Scientist: One glutamate on the target stands out, with a phenylalanine, a lysine and an arginine from the binder gathered around it. The target is a DUF2336 domain-containing protein from an Armatimonadota bacterium, and its partner is an 86-residue minibinder.

The target sequence is: MAGRRHTPLDAETMAEVILAHCLEPEDGALAEMLREALLTDAAAAREAIQRPEVQVALALRISATAEPALAMTALLLRTLRQVDPVAAAAVVAECDVGALARTLSYVVDYSAQQVNLLARVYSCNPQVGQRIFARCGTLLKEFLAQSSFPYLDLPEDLIADVERWKERG

The starting binder is: FEELFEKLLKINFDELSREELEEAFQMFLKLFKEYRKEMDAYHEAFFDDDHLSEEERKEAEEFMKEYYDFIAAFKEFLRKFYRKLR

Backbone model:
Amino acid sequence: MAGRRHTPLDAETMAEVILAHCLEPEDGALAEMLREALLTDAAAAREAIQRPEVQVALALRISATAEPALAMTALLLRTLRQVDPVAAAAVVAECDVGALARTLSYVVDYSAQQVNLLARVYSCNPQVGQRIFARCGTLLKEFLAQSSFPYLDLPEDLIADVERWKERG
Amino acid sequence: FEELFEKLLKINFDELSREELEEAFQMFLKLFKEYRKEMDAYHEAFFDDDHLSEEERKEAEEFMKEYYDFIAAFKEFLRKFYRKLR
């Protein structure tokens, strides 16, 4: 057995790691280390992401996502939900709906990344997902309506909202 | 909101005790929730593009700037609060 053993983090240290990731400039290597730590030390992660200051920091980081970071942001949302669905819903409840809708809508080419991020938001908190969907531009909604994304595990509420939008139009 | 936010901006957080920092955090958090609630209500009221007057549009832009200034201040506070946890 060769390799580096990971020392378990307590909840206070986990909270510090999350805050550092969320409040410092974007760093892909740190983002991967954070995700691995959350999954490895799930008990500490669960306790840490229930803290209000941690939830705010996460919400601010997610809300500040941009096209190069959409995949990592979606992965973070899935990880948070896996650790604690209630805390993940609370984090998403604090997200900036307008900013997310703008980021999802104003891209050069639509791809599965926009759909996946929106799907992950719906999975965490359908009410917030619906508010984002309502504010997204027509081109994104058309992209959603004209494509099938079975590999993204689209939430039922998102599928229903796309169908309702198609019927109005 | 603006008056309370302006008071928070004048605080030198490096001089606060841990208890005072916790109190400041609760004030920031209360403002954050109230700003977010007002932002959501504002966006909901004007989302359908029901012909905002030029004055209403200008008021919206001013509120948005105030909101994002608050967010920047809250992030800076969180950095200082986080470092006091060491």

How do they meet?

Colleague: Every structure and binding effect here is computed, and none is measured. That glutamate is target E94. The binder's second helix surrounds it with F32, K33 and R36, then pairs its own D40 and E44 with target R131 and R135. The third helix covers a greasier patch formed by target L19, L23, V56 and L60.

Scientist: The first design combines D40→E and Y67→M. Binder D40 has that salt bridge to target R131, while Y67, on the third helix, only grazes target D96. What happens?

Colleague: The pair is predicted to weaken binding greatly. The binder cannot be placed reliably on the target, so there are no new contacts to interpret, and neither swap can be singled out. The starting sequence remains our baseline, the best design so far.

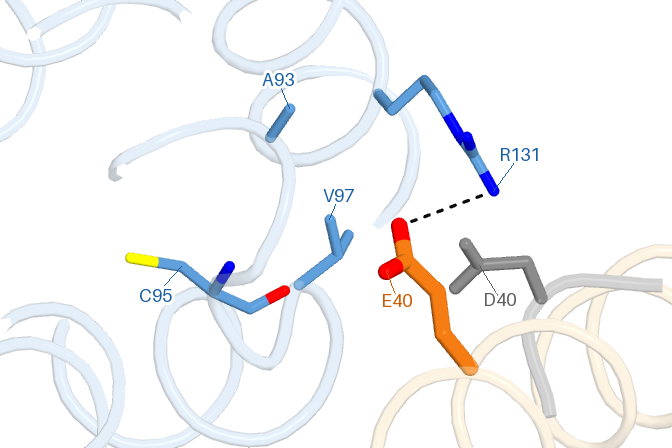
The D40→E swap near target V97 and R131, with the old side chain gray, the new one orange and target residues blue. Throughout, dashed lines are the polar contacts of just the one model drawn; only those that persist from model to model count as bonds in the text.

Scientist: What about M39→N? That methionine, on the binder's second helix, has no lasting contact with the target.

Colleague: This design is expected to be a stronger binder, and it becomes the baseline. N39 forms a hydrogen bond with target D96. A short amide that can donate to a carboxylate probably suits this polar spot better than methionine does.

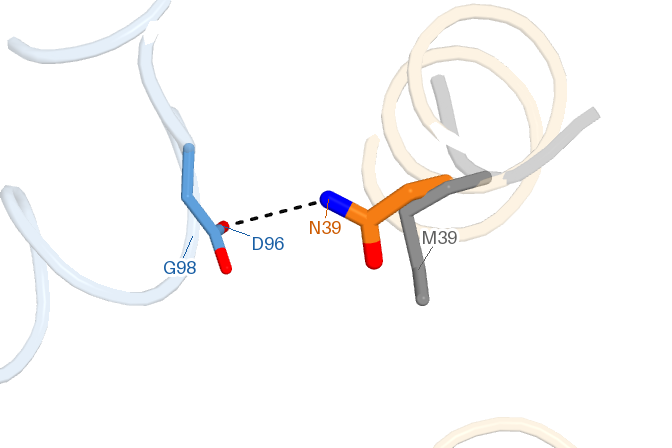
The M39→N swap beside target D96 and G98.

Scientist: Next come F32→Y and L85→R. Binder F32 rests against target V56 and E94, and L85, at the end of the third helix, has no steady partner.

Colleague: Together they are predicted to strengthen binding, and both are carried forward. Y32 lies against target L60 and hydrogen-bonds to the E94 backbone, while R85 forms a salt bridge with target E53. Binder R36 also gains a salt bridge to E94, though I71 and K75 ease away from target L60. Either the added hydroxyl or the new charge pairing could account for the gain.

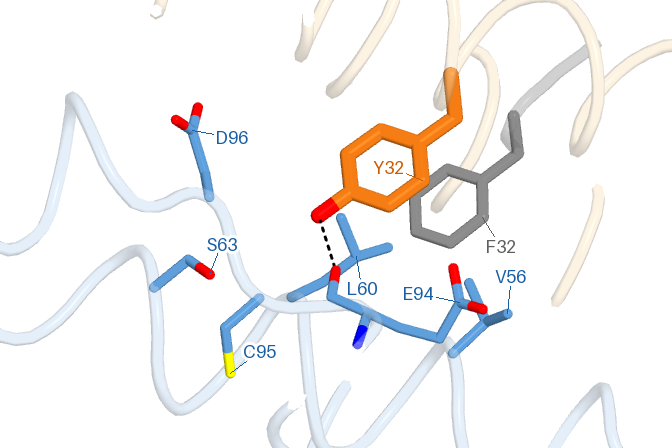
The F32→Y swap among target V56, L60 and E94.

Scientist: Binder K75, on the third helix, now leans on target L23. How does K75→L fare?

Colleague: It is expected to give a weaker binder, so lysine stays. The leucine reaches target L23, A57 and L60, but binder L78 loses its contact with L23, and D40 loses its bridge to target R131. Extra packing here may shift the binder at the expense of contacts elsewhere.

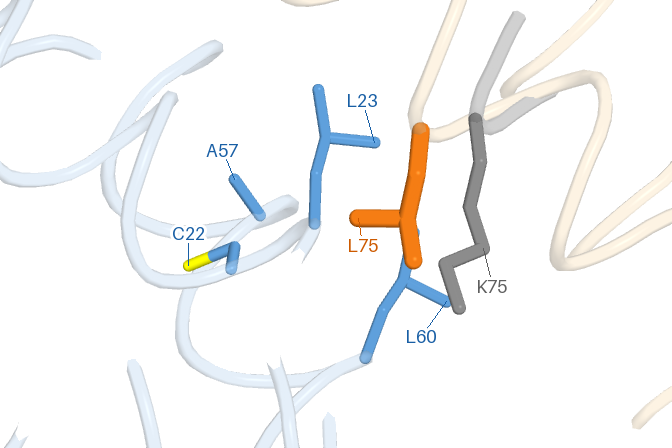
The K75→L swap with target L23, A57 and L60.

Scientist: At the binder's tail, R86 makes a salt bridge with target E16. What does R86→H do?

Colleague: Predicted binding is about the same, and the baseline keeps arginine. Histidine finds no stable partner, while binder Y82 picks up a hydrogen bond to target E12. That may compensate, or a salt bridge on a loose chain end may simply be worth little.

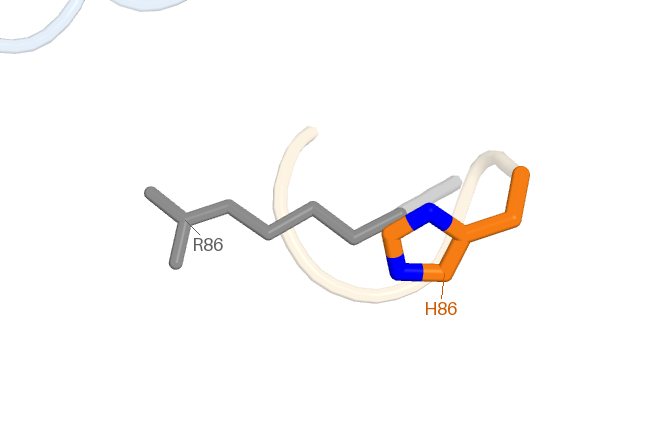
The R86→H swap, with the old binder laid onto the new pose and no target residue near enough to draw.

Scientist: Take Y32→H with I71→L. Binder Y32 touches target L60 and bonds to the E94 backbone, and I71, on the third helix, just brushes L60.

Colleague: That design is expected to be a much weaker binder and is dropped. H32 hardly reaches E94, L71 still only brushes L60, and binder F25, R36 and D40 each lose some packing. Histidine's smaller ring may be unable to span the gap that tyrosine fills, although the swap at 71 could contribute too.

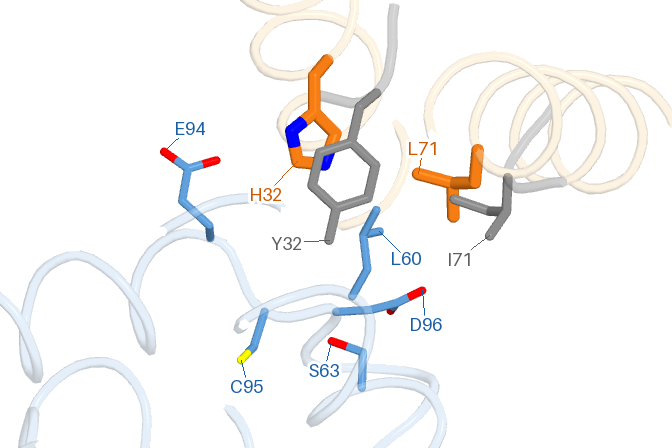
The Y32→H and I71→L swaps near target L60, S63 and E94.

Scientist: Binder Y82, late in the third helix, lies across target A15, E16 and L19 and hydrogen-bonds to the E12 backbone. What follows from Y82→S?

Colleague: Binding is predicted to stay roughly level, so the baseline stands. Serine keeps only a faint touch on target L19, while binder R85 settles against target E53. The tyrosine's contacts apparently contribute less than their extent suggests.

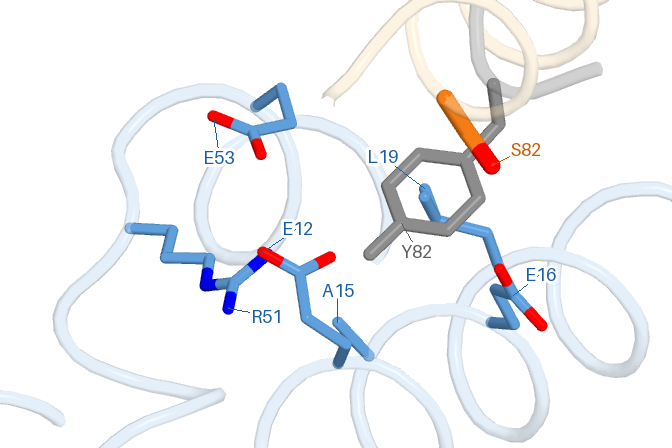
The Y82→S swap facing target E12, A15, E16 and L19.

Scientist: And Y82→L, replacing the same tyrosine on that same target helix?

Colleague: Again, no real change in binding is expected, and the swap is not adopted here. Leucine sits against target E16 and L19, while binder L78 loses touch with target L23. With aromatic, small polar and aliphatic side chains faring alike, position 82 looks tolerant.

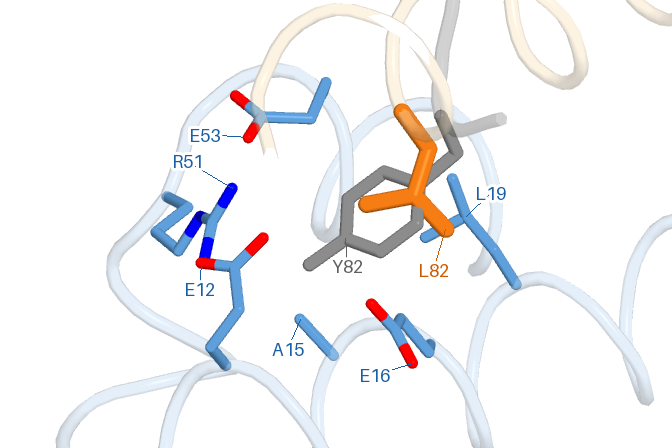
The Y82→L swap alongside target E12, A15, E16 and L19.

Scientist: Another design pairs Y32→N with R79→E. Binder Y32 spans target L60 and E94, while R79, on the third helix, rests on target L23 and bonds to its backbone.

Colleague: These swaps are predicted to weaken binding sharply, and neither is kept. No dependable bound arrangement emerges, so any reason is a guess. Asparagine lacks tyrosine's reach, and a charged glutamate cannot donate a hydrogen bond as arginine does. Either loss might matter.

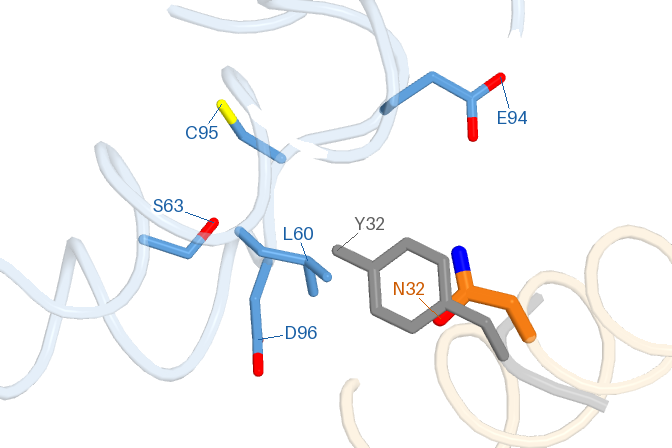
The Y32→N swap with target L60, S63 and E94.

Scientist: What about I71→M alone? The isoleucine has only that glancing contact with target L60.

Colleague: The result is expected to be a weaker binder, so isoleucine remains. Methionine does settle onto L60, but over on the second helix, binder H43 loses contact with target G98 and R102. As with leucine at 75, a closer local fit may disturb how the other helix sits.

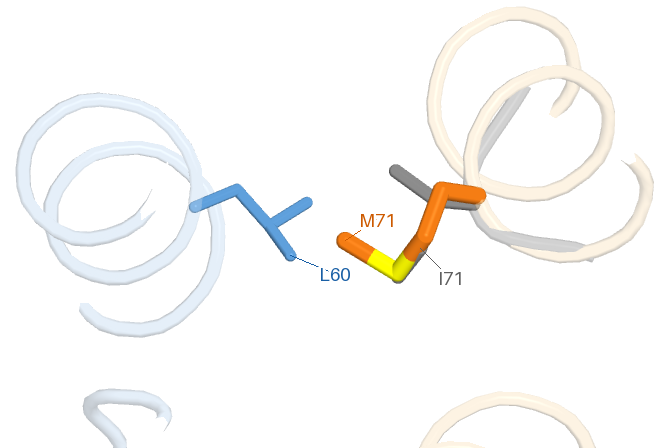
The I71→M swap next to target L60.

Scientist: Now D40→E and Y82→L appear together. Binder D40 bridges to target R131 and R135, and Y82 still covers target A15, E16 and L19 while bonding to the E12 backbone.

Colleague: This combination is predicted to strengthen binding and becomes the baseline. E40 keeps the salt bridges and adds packing against target V97, while L82 covers A15, E16 and L19. Since Y82→L alone made little difference, the longer acid probably supplies the gain, at least alongside L82. That also casts suspicion on Y67→M in the first design, though the surrounding sequence differs.

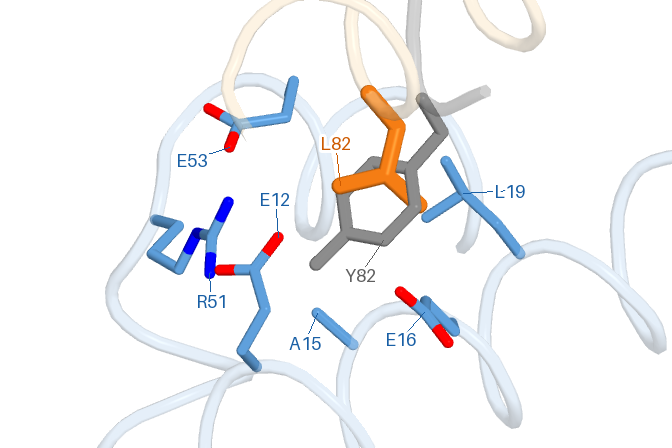
The Y82→L swap near target A15, E16 and L19.

Scientist: Binder K33, on the second helix, has a salt bridge with target E94. What comes of K33→R?

Colleague: The design is expected to bind about as well as the baseline, which retains lysine. Arginine makes the same bridge, so either positive side chain seems to serve.

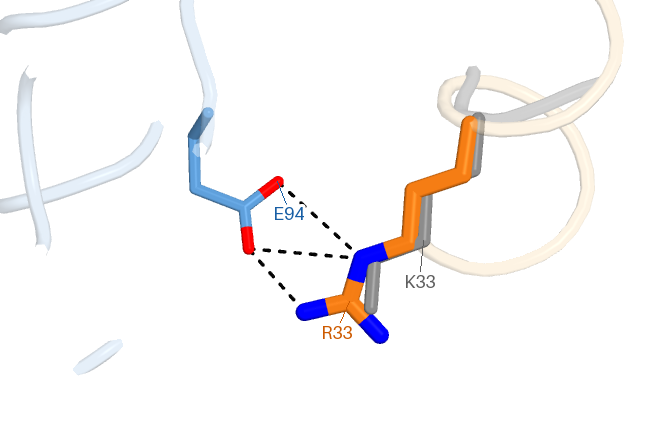
The K33→R swap beside target E94.

Scientist: Next door is Y32→K, replacing the ring that meets target L60 and bonds to the E94 backbone. How does that go?

Colleague: It is predicted to weaken binding greatly, so tyrosine stays. Lysine touches target V56 and L60, keeps the backbone bond and even adds a salt bridge to E94. However, binder R36, E40 and Y67 lose packing against target E94, V97 and D96, respectively. The local contacts don't explain the drop. Perhaps a large, rigid ring supports its neighbors in a way that a flexible, charged chain cannot.

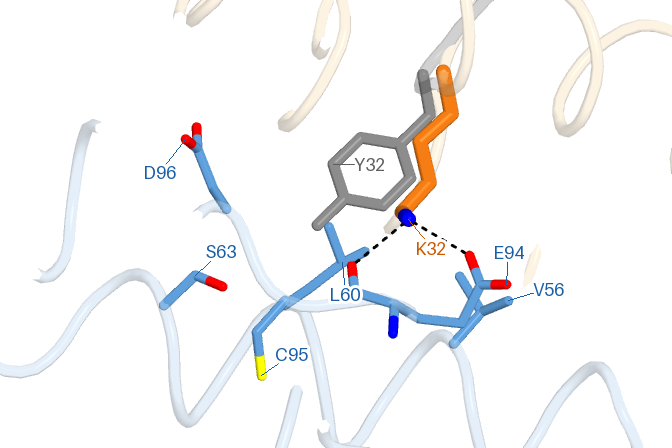
The Y32→K swap among target V56, L60 and E94.

Scientist: On the third helix, consider K75→Y with L78→Y. Both old residues touch target L23, and L78 also meets target A57.

Colleague: A much weaker binder is expected, and the baseline holds. Y75 spreads over target C22, L23, A57 and L60 and bonds to the backbone of A57 and R61, while Y78 meets target L19 and E53. Meanwhile, binder H43 and R79 lose their hydrogen bonds to the backbone of target R135 and L23, respectively. The added bulk may push the binder out of register, though the two swaps cannot be separated.

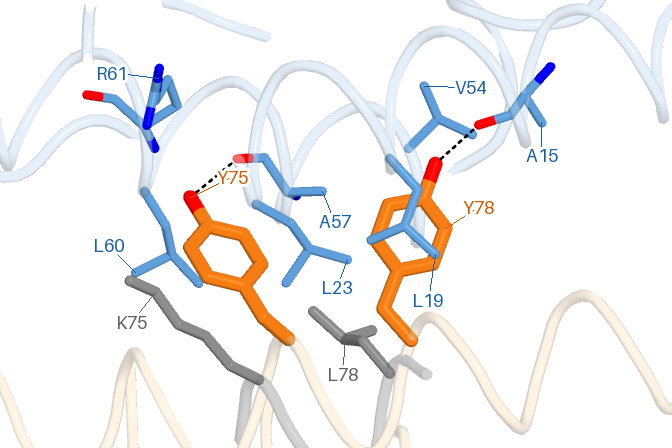
The K75→Y and L78→Y swaps with target L19, L23, A57, L60 and R61.

Scientist: And F25→P with N39→L, both on the second helix? Binder F25 lies against target P52 and E53, and N39 now hydrogen-bonds to target D96 and R102.

Colleague: They are predicted to weaken binding severely and are not kept. The binder has no trustworthy placement. Proline removes the aromatic ring and can distort a helix, while leucine cannot make asparagine's side-chain hydrogen bonds, so either could be responsible.

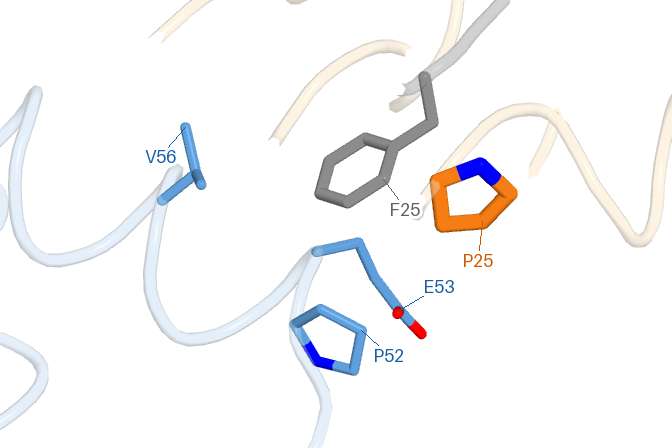
The F25→P swap near target P52, E53 and V56.

Scientist: Which design comes out best overall?

Colleague: The one carrying F32→Y, M39→N, D40→E, Y82→L and L85→R. It is expected to be a much stronger binder than the start, and its interface is modelled with confidence.

Its sequence is: FEELFEKLLKINFDELSREELEEAFQMFLKLYKEYRKENEAYHEAFFDDDHLSEEERKEAEEFMKEYYDFIAAFKEFLRKFLRKRR

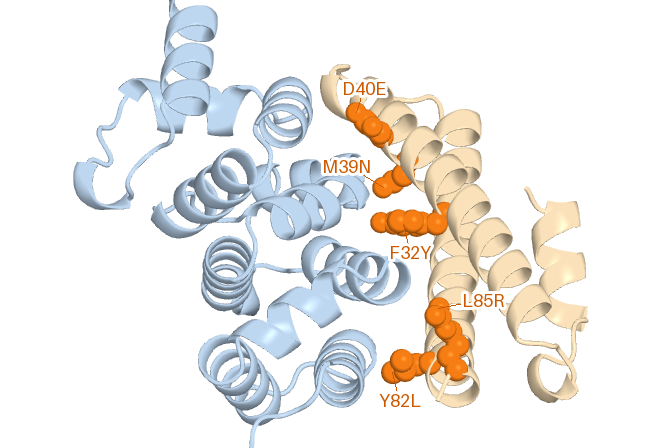
The whole final complex, with the target pale blue, the binder pale orange and side chains that differ from the start shown as orange spheres.

Scientist: So what does this target want from a binder?

Colleague: On the binder's second helix, the predictions favor a large aromatic at 32, with tyrosine reaching both target L60 and the E94 backbone, and positive side chains at 33 and 36 to pair with E94. They favor a hydrogen-bonding amide at 39 for target D96 and R102, and acids at 40 and 44 facing the target's R131 and R135 patch, probably with glutamate at 40. Binder F25, H43 and F47 extend that face, though none is tested alone.

On the third helix, the best design keeps Y67 on target D96, F74 on V56, F81 on E53, and K75, L78 and R79 around L23. Binder positions 82 and 86 look forgiving, and R85's salt bridge is not among the final contacts, so its value is uncertain. The predictions argue against giving up the large ring at 32, placing methionine at 71, or making 75 greasier, alone or with more bulk at 78. Added contact around target L60 seems a poor trade when it loosens the second helix's hold.